A nanobody against a HicB-like antitoxin

The target is a bacterial protein containing a HicB-like antitoxin domain.

Target sequence: MKDLSKYPFEIRPLSKKEGGGYMISFTDFSECISDGETIAEAIENGMDALQETIAALESLNMPVPEPDSGGSHSGKFIQRVPKSIHARLVMRAKQEDVSMNSLVLSILAESLGKREKV

Starting nanobody, numbered sequentially along the chain: QVQLVESGGSLVQPGGSLRLSCAASGRTFSIRAMGWFRQAPGKEREFVAAIYSRNGNTNYADSAKGRFTLSRDNTKNTVYLQMNSLKPDDTAVYYCAAMDVHGSSRLEESYDYWGQGTQVTVSS

In silico complex, binder last:
Amino acid sequence: MKDLSKYPFEIRPLSKKEGGGYMISFTDFSECISDGETIAEAIENGMDALQETIAALESLNMPVPEPDSGGSHSGKFIQRVPKSIHARLVMRAKQEDVSMNSLVLSILAESLGKREKV
Amino acid sequence: QVQLVESGGSLVQPGGSLRLSCAASGRTFSIRAMGWFRQAPGKEREFVAAIYSRNGNTNYADSAKGRFTLSRDNTKNTVYLQMNSLKPDDTAVYYCAAMDVHGSSRLEESYDYWGQGTQVTVSS
């Protein structure tokens, strides 16, 4: 039985544009986030989300990250690029008849594989 | 897959009440939270209220607190938004949404499934 209290979490206030309240995230998981109207409620909802996330991983026979493992890679990020790079990505995505996301994924995967040559 | 169907949108006078319903079907066992968002003409879609499936805790936008109540039926697959003391500013298309991976209930990008929306109009 994992001790849920050993998993670190981060809390940040949500802006008015984001709907207010507080967001909690568990940094050892790729996607284990919750929120609440107060910090106390965010923690309550967060612990429930953590328990459900662990149960889901176990039911799928997937590894549960250990506390402080740094296993919270979400697979999502936002990158600002120069307008010229953005335009080239749009054009190439149309030429290859793929989504922008699919094209970017293929470029990143190829580039990371090529690092072994260097 | 999850399908969401909203109902209950109507024309109502200021001070009136409406009850919106959202019925979920499909792989509903995976739903972690259900929520309501709204979009008024010319505005961005904004959070209204959400309920977490397991613990039943609710979150409300400031504009909804004290006037709107989110609840669900015994199966937890249908959620209701009871809207009281309605004001013209509440006029919008109301969307039901659901998430199947835990995220922030207030952020629309956390939600994976969306209904088609139901129109609420508050006008004298």

All structures and binding outcomes here are computed predictions, and none has been measured in an experiment.

1. V101R, in CDR3, leaves predicted affinity about where it was. The valine only grazes the target's loop residue E31. An arginine could in principle pair with that carboxylate, but this one forms no lasting contact with the target, so the starting design remains the running best.

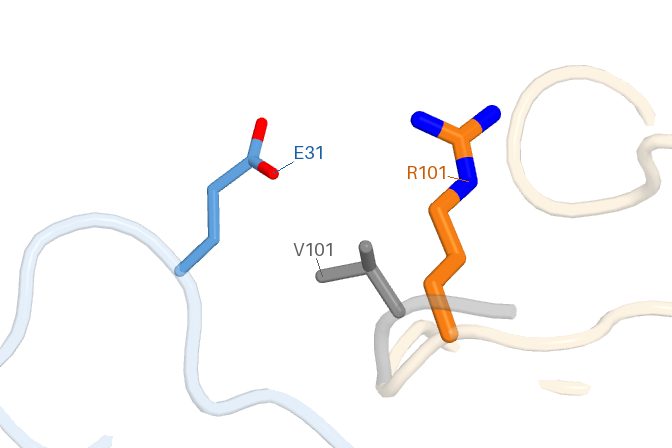
V101R near target E31, with the old side chain in gray, the new one in orange and target residues in blue. In every panel, a dashed line is a polar contact in that particular model; the description keeps to bonds found in a majority of the models.

2. H102K comes out behind in the prediction. The CDR3 histidine lies against A49 and E52 on a target helix and hydrogen-bonds to E52, whereas the lysine mutant cannot be placed on the target with confidence. A positive charge looks reasonable beside a glutamate, but the site probably depends on the compact ring, which can pack and hydrogen-bond at once.

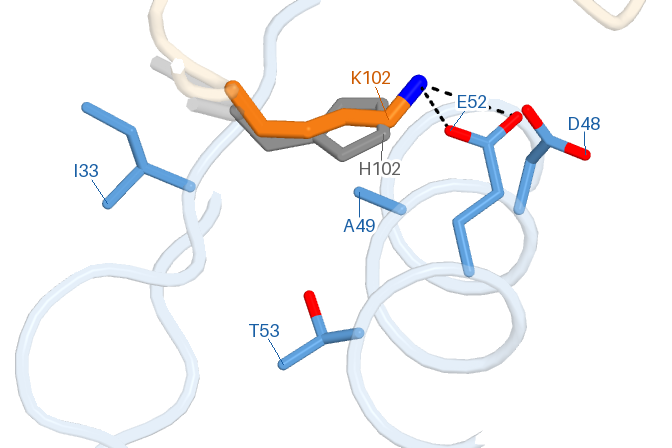
H102K with target residues I33, D48, A49, E52 and T53.

3. With Y52S, predicted affinity falls. This CDR2 tyrosine spans two elements of the target, hydrogen-bonding to S34 and D35 on a strand while resting against N45 on the helix. Serine keeps a hydroxyl but is presumably too short to bridge them, and the mutant has no reliable pose.

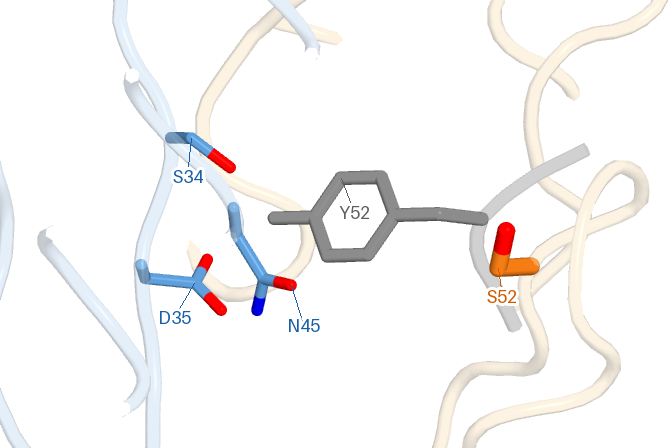
Y52S with target residues S34, D35 and N45.

4. R106Y falls behind the running best in the prediction. The CDR3 arginine packs against target L14, G20 and D35 and hydrogen-bonds to the backbone of the G19–G20 loop, while its own backbone bonds to D35. With tyrosine, the binding mode becomes uncertain. A rigid, neutral ring is probably a poor substitute for a flexible chain tipped with hydrogen-bond donors.

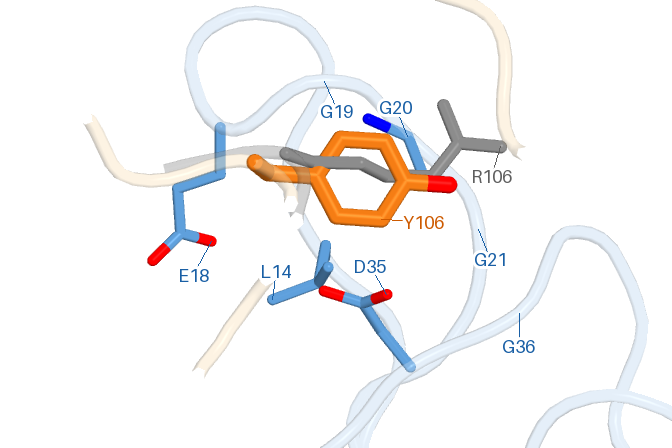
R106Y with target residues including L14, G19, G20 and D35.

5. R106T also lowers predicted affinity. No convincing complex emerges, and threonine would be too short to reach the target's glycine loop as the arginine does. With both a large and a small neutral residue doing worse, the likely requirement is arginine's combination of reach, donors and charge.

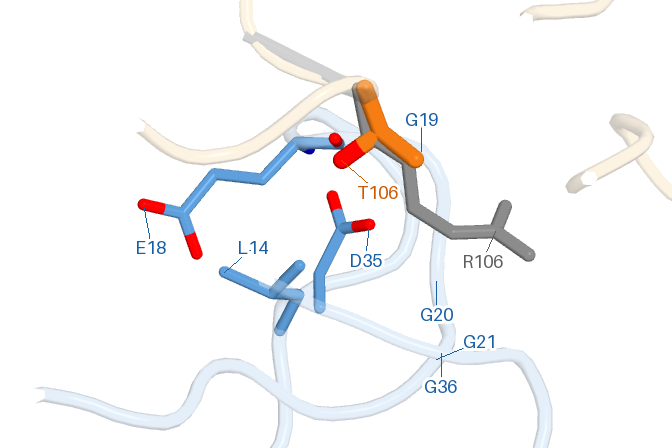
R106T laid onto the earlier design's pose, with target residues including L14, G19, G20 and D35.

6. The double mutant H102L/G103Y comes out behind in the prediction. Leucine cannot make the histidine's hydrogen bond to target E52, and tyrosine adds bulk where the glycine pairs backbone to backbone with target I33. Either change could explain why the mutant has no settled pose, and their effects cannot be separated. The starting design is still the running best.

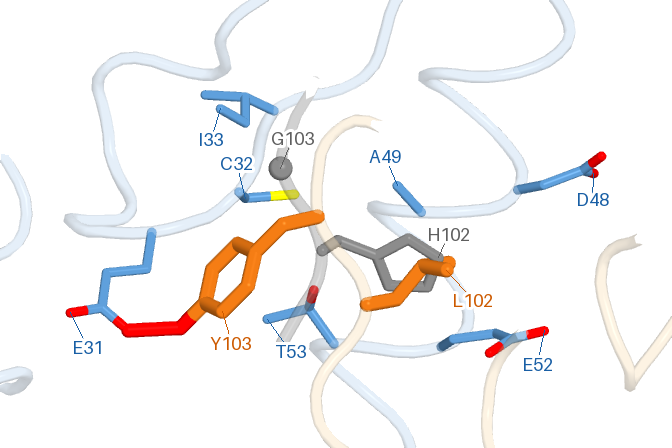
H102L/G103Y with target residues including I33, A49 and E52.

7. N55R makes little difference to predicted affinity. The CDR2 arginine keeps the asparagine's hydrogen bond to target N45, packs against D48 and forms salt bridges with E44 and D48. Meanwhile the binder's N57 loses its hydrogen bond to E44. That loss, together with the cost of stripping water from charged groups, may cancel the gain, and the mutation is not kept.

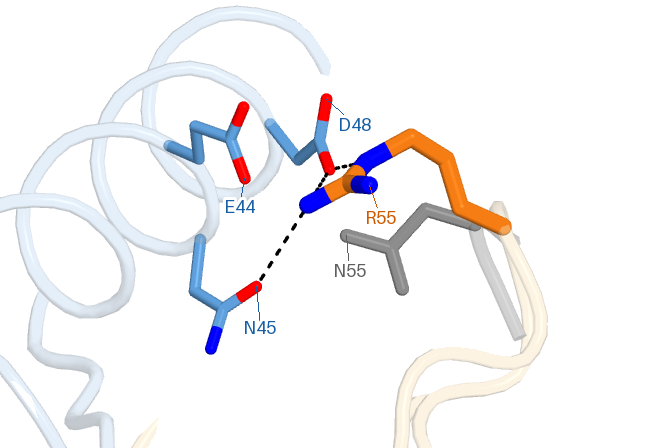
N55R with target residues E44, N45 and D48, the old binder laid onto the new pose.

8. Predicted affinity falls with S105D. The CDR3 serine hydrogen-bonds to target D35 through both its backbone and its hydroxyl. Aspartate replaces that side-chain donor with a negative charge facing another negative charge, a plausible reason why the mutant fails to dock with any certainty.

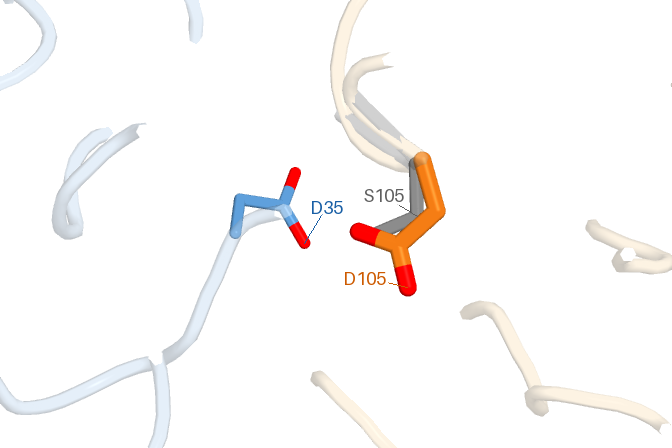
S105D laid onto the earlier design's pose, beside target D35.

9. N59K/S104Y ends up behind in the prediction. Both original residues hydrogen-bond to target D35, and N59, in CDR2, also packs against G36. The mutant has no dependable pose. A tyrosine at 104 may be too large so close to the target strand, but the lysine could also be responsible.

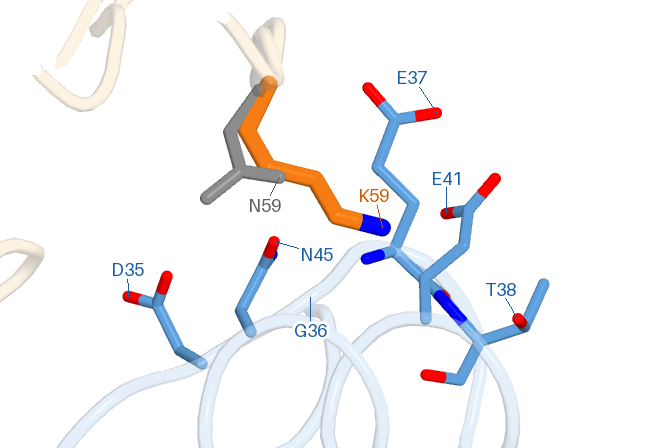
N59K laid onto the earlier design's pose, with target residues including D35, G36 and E37.

10. S104A raises predicted affinity and becomes the running best. Alanine gives up the serine's hydrogen bond to target D35 and instead packs against M23 and D35. Elsewhere, the binder's R106 gains a salt bridge with D35, R32 packs against target E52, and R54 bonds to the backbone of target D48. A small nonpolar group seems to suit this spot, and removing the hydroxyl may free D35 to pair with the arginine.

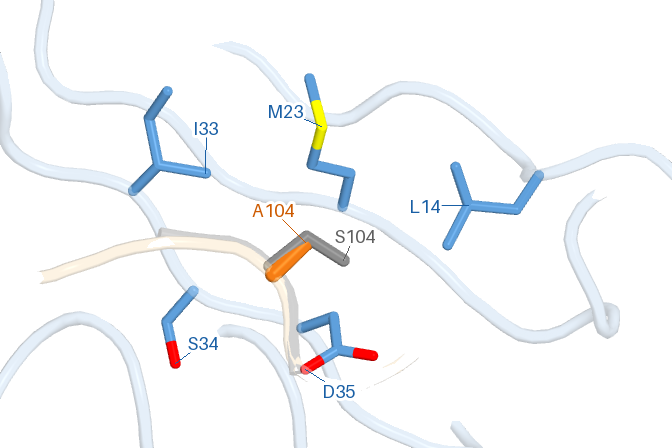
S104A with target residues L14, M23, I33, S34 and D35.

11. Y52H/S105D drops far behind the new running best in the prediction, and no trustworthy complex is found. Histidine is aromatic, but it lacks the long reach of the tyrosine hydroxyl toward target S34 and D35. The aspartate again sets a negative charge against D35. Since S105D was already unfavorable alone, the histidine's share of the loss is unknown.

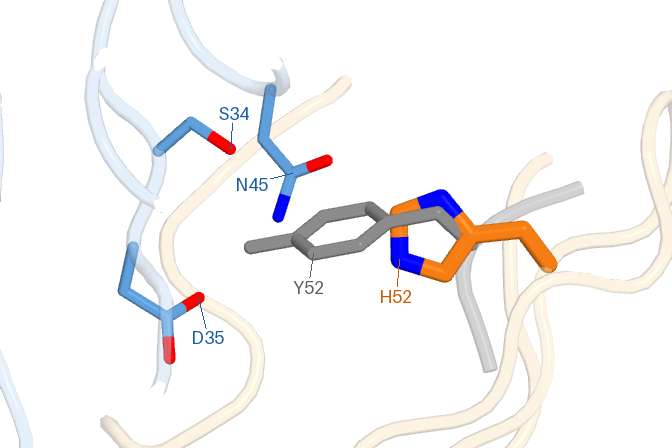
Y52H with target residues S34, D35 and N45.

12. G103Q comes out ahead in the prediction and is carried forward with S104A. In the running best, the glycine only brushes target I33 and S34, while the glutamine packs against I33. The neighboring binder residue H102 trades a backbone bond with I33 for hydrogen bonds to S34 and the backbone of N45. In CDR2, N55 goes from packing against target D48 to hydrogen-bonding with it, and R54 loses its bond to the D48 backbone. The benefit may come from both the added packing and the reseated histidine. Position 103 evidently has room for a side chain, at least a flexible one.

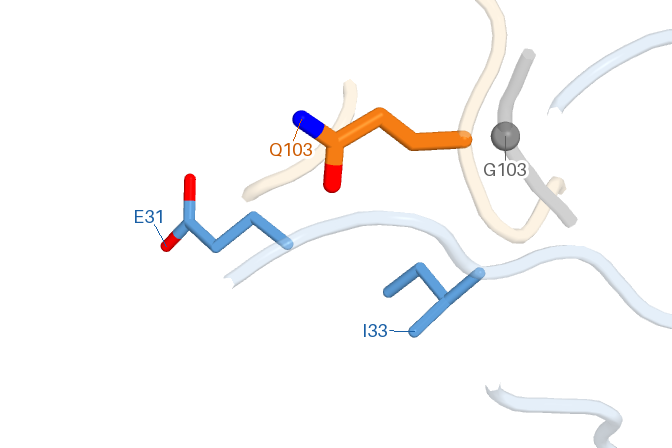
G103Q with target residues E31 and I33.

13. With N57Y, predicted affinity falls. The CDR2 asparagine hydrogen-bonds to E44 and N45 on the target helix. Tyrosine instead packs against G36, E41 and N45 and bonds to E41 and the backbone of E37. Further away, the binder's R27, D100 and L107 pick up contacts with target D97, S99 and E18, respectively. However, framework Y60 loses its backbone bond to target E37, and H102 loses its bond to the N45 backbone. The ring may shift the nanobody enough to sacrifice bonds that matter more than the new ones, so N57 stays.

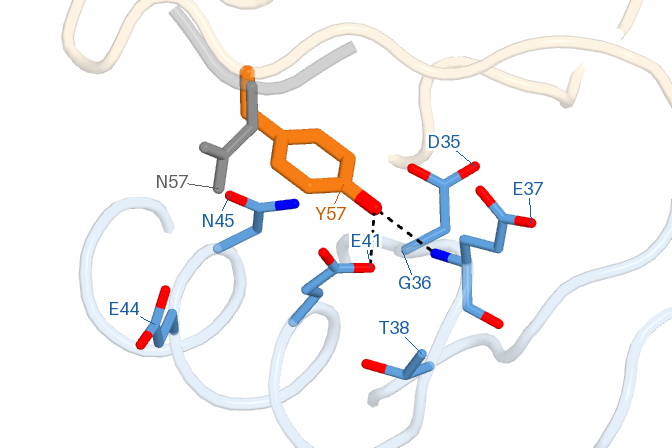
N57Y with target residues including G36, E37, E41, E44 and N45.

14. R54K/N59G, both in CDR2, moves ahead in the prediction and becomes the running best. Lysine preserves the arginine's salt bridge with target D48 and hydrogen bond to Q51, and adds packing against D48. Glycine gives up the asparagine's contacts with target D35, G36 and the E37 backbone, and only skims E37. The contacts do not readily explain the gain, and neither mutation can be credited alone. They do suggest that the side chain at 59 is dispensable.

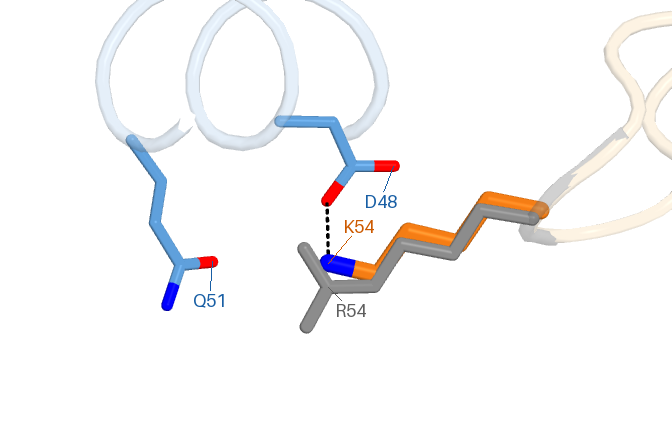
R54K with target residues D48 and Q51.

15. Predicted affinity falls steeply with Y52G/K54V. Glycine removes the ring that links target S34 and D35 to N45, and valine cannot form the lysine's salt bridge with D48 or its bond to Q51. The mutant's position on the target is unresolved. The result agrees with the earlier loss from shortening Y52, although the valine's own cost is not isolated.

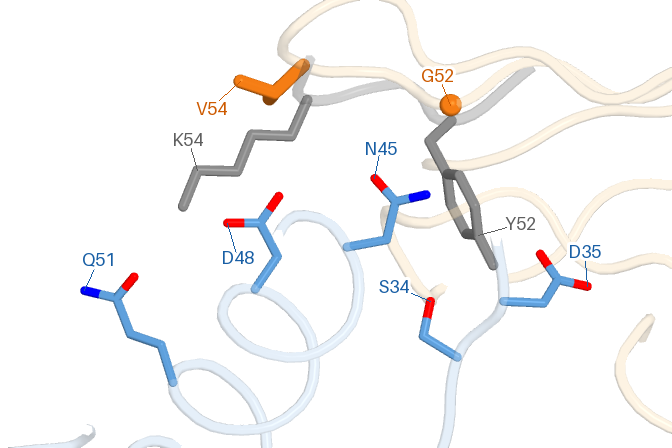
Y52G/K54V laid onto the earlier design's pose, with target residues S34, D35, N45, D48 and Q51.

16. Y113K comes out about level in the prediction. Neither tyrosine nor lysine at this CDR3 position stays in contact with the target. Extra positive charge away from the interface appears to offer little, even against an acidic site, and the running best is unchanged.

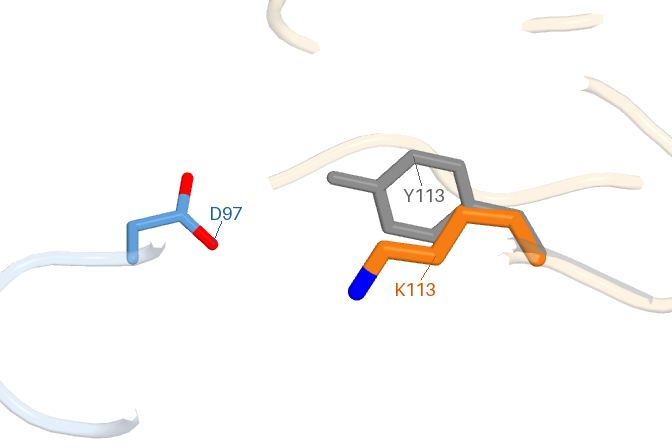
Y113K with target D97, the old binder laid onto the new pose.

17. A104V/R106S lands far behind in the prediction, with no credible pose. In the running best, the alanine sits against target I33, S34 and D35, where a branched valine may not fit. The arginine grips the target's glycine loop and forms salt bridges with D35 and E37, which serine cannot reproduce. Given the earlier replacements of R106, losing the arginine may be explanation enough.

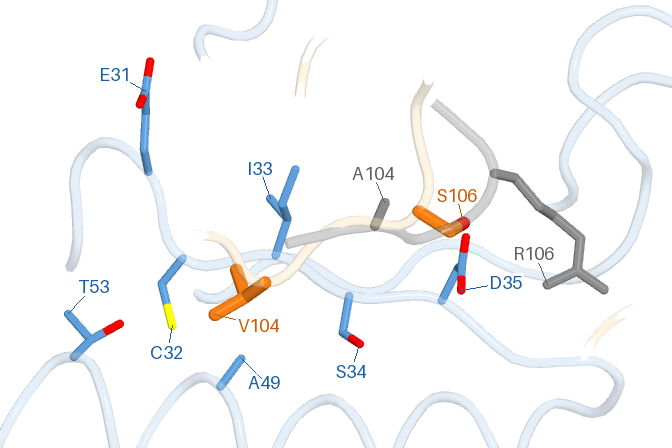
A104V/R106S laid onto the earlier design's pose, with target residues including I33, S34 and D35.

18. With D100E/L107F, both in CDR3, predicted affinity rises, and the mutant becomes the running best. Position 100 makes no persistent target contact as either aspartate or glutamate. At 107, leucine packs against target M23, while phenylalanine covers both M23 and L14. Fuller coverage of this hydrophobic patch is the more obvious explanation, but an indirect effect of E100 on the loop cannot be excluded.

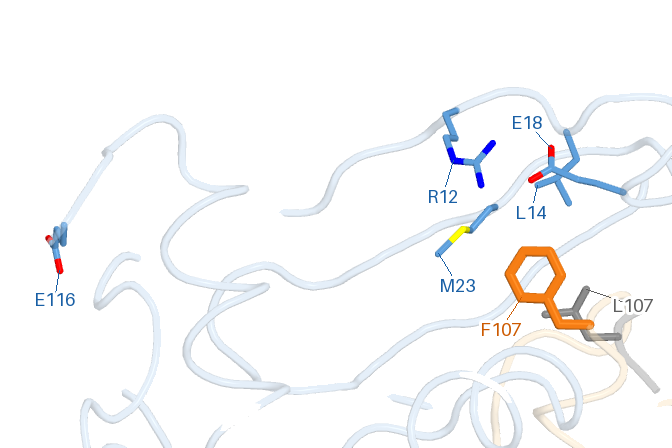
L107F with target residues including L14 and M23.

The best design overall carries R54K/N59G/D100E/G103Q/S104A/L107F. It comes out far ahead of the starting nanobody in the prediction, and its interface is modelled with confidence.

Final nanobody sequence: QVQLVESGGSLVQPGGSLRLSCAASGRTFSIRAMGWFRQAPGKEREFVAAIYSKNGNTGYADSAKGRFTLSRDNTKNTVYLQMNSLKPDDTAVYYCAAMEVHQASRFEESYDYWGQGTQVTVSS

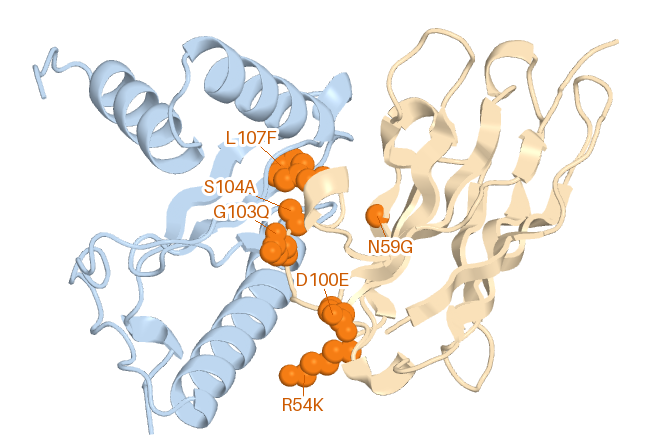
The whole final complex, with the target in pale blue, the binder in pale orange and the side chains that differ from the start as orange spheres.

The predictions favor a binder that surrounds the target's D35 with hydrogen-bond donors and positive charge. The binder's Y52 links that strand to the neighboring helix, S105 bonds to D35, and R106 pairs with D35 and E37 while holding the G19–G20 loop. H102 supplies a compact polar ring between the target's S34 and the helix. Every mutant that replaces one of these binder residues does worse in the prediction.

Along the target's acidic helix, the favored design uses the binder's N55 and N57 for short polar contacts with E44, N45 and D48, K54 for a salt bridge with D48, and R32 in CDR1 for one with E52. Framework Y60 and K65 hold target E37, although these positions and R32 were never varied. The predicted gains in CDR3 accompany better packing: glutamine at 103 against target I33, a small nonpolar alanine at 104 against the strand, and, less certainly, phenylalanine at 107 over L14 and M23.

The predictions argue against a negative charge facing target D35, a short side chain at binder position 52, a neutral replacement for R106, lysine at 102 and a bulky ring at 57. Bulk at 104 is suspect, though it was tried only alongside other mutations. Simply adding positive charge, as at 55, 101 or 113, brings no predicted gain.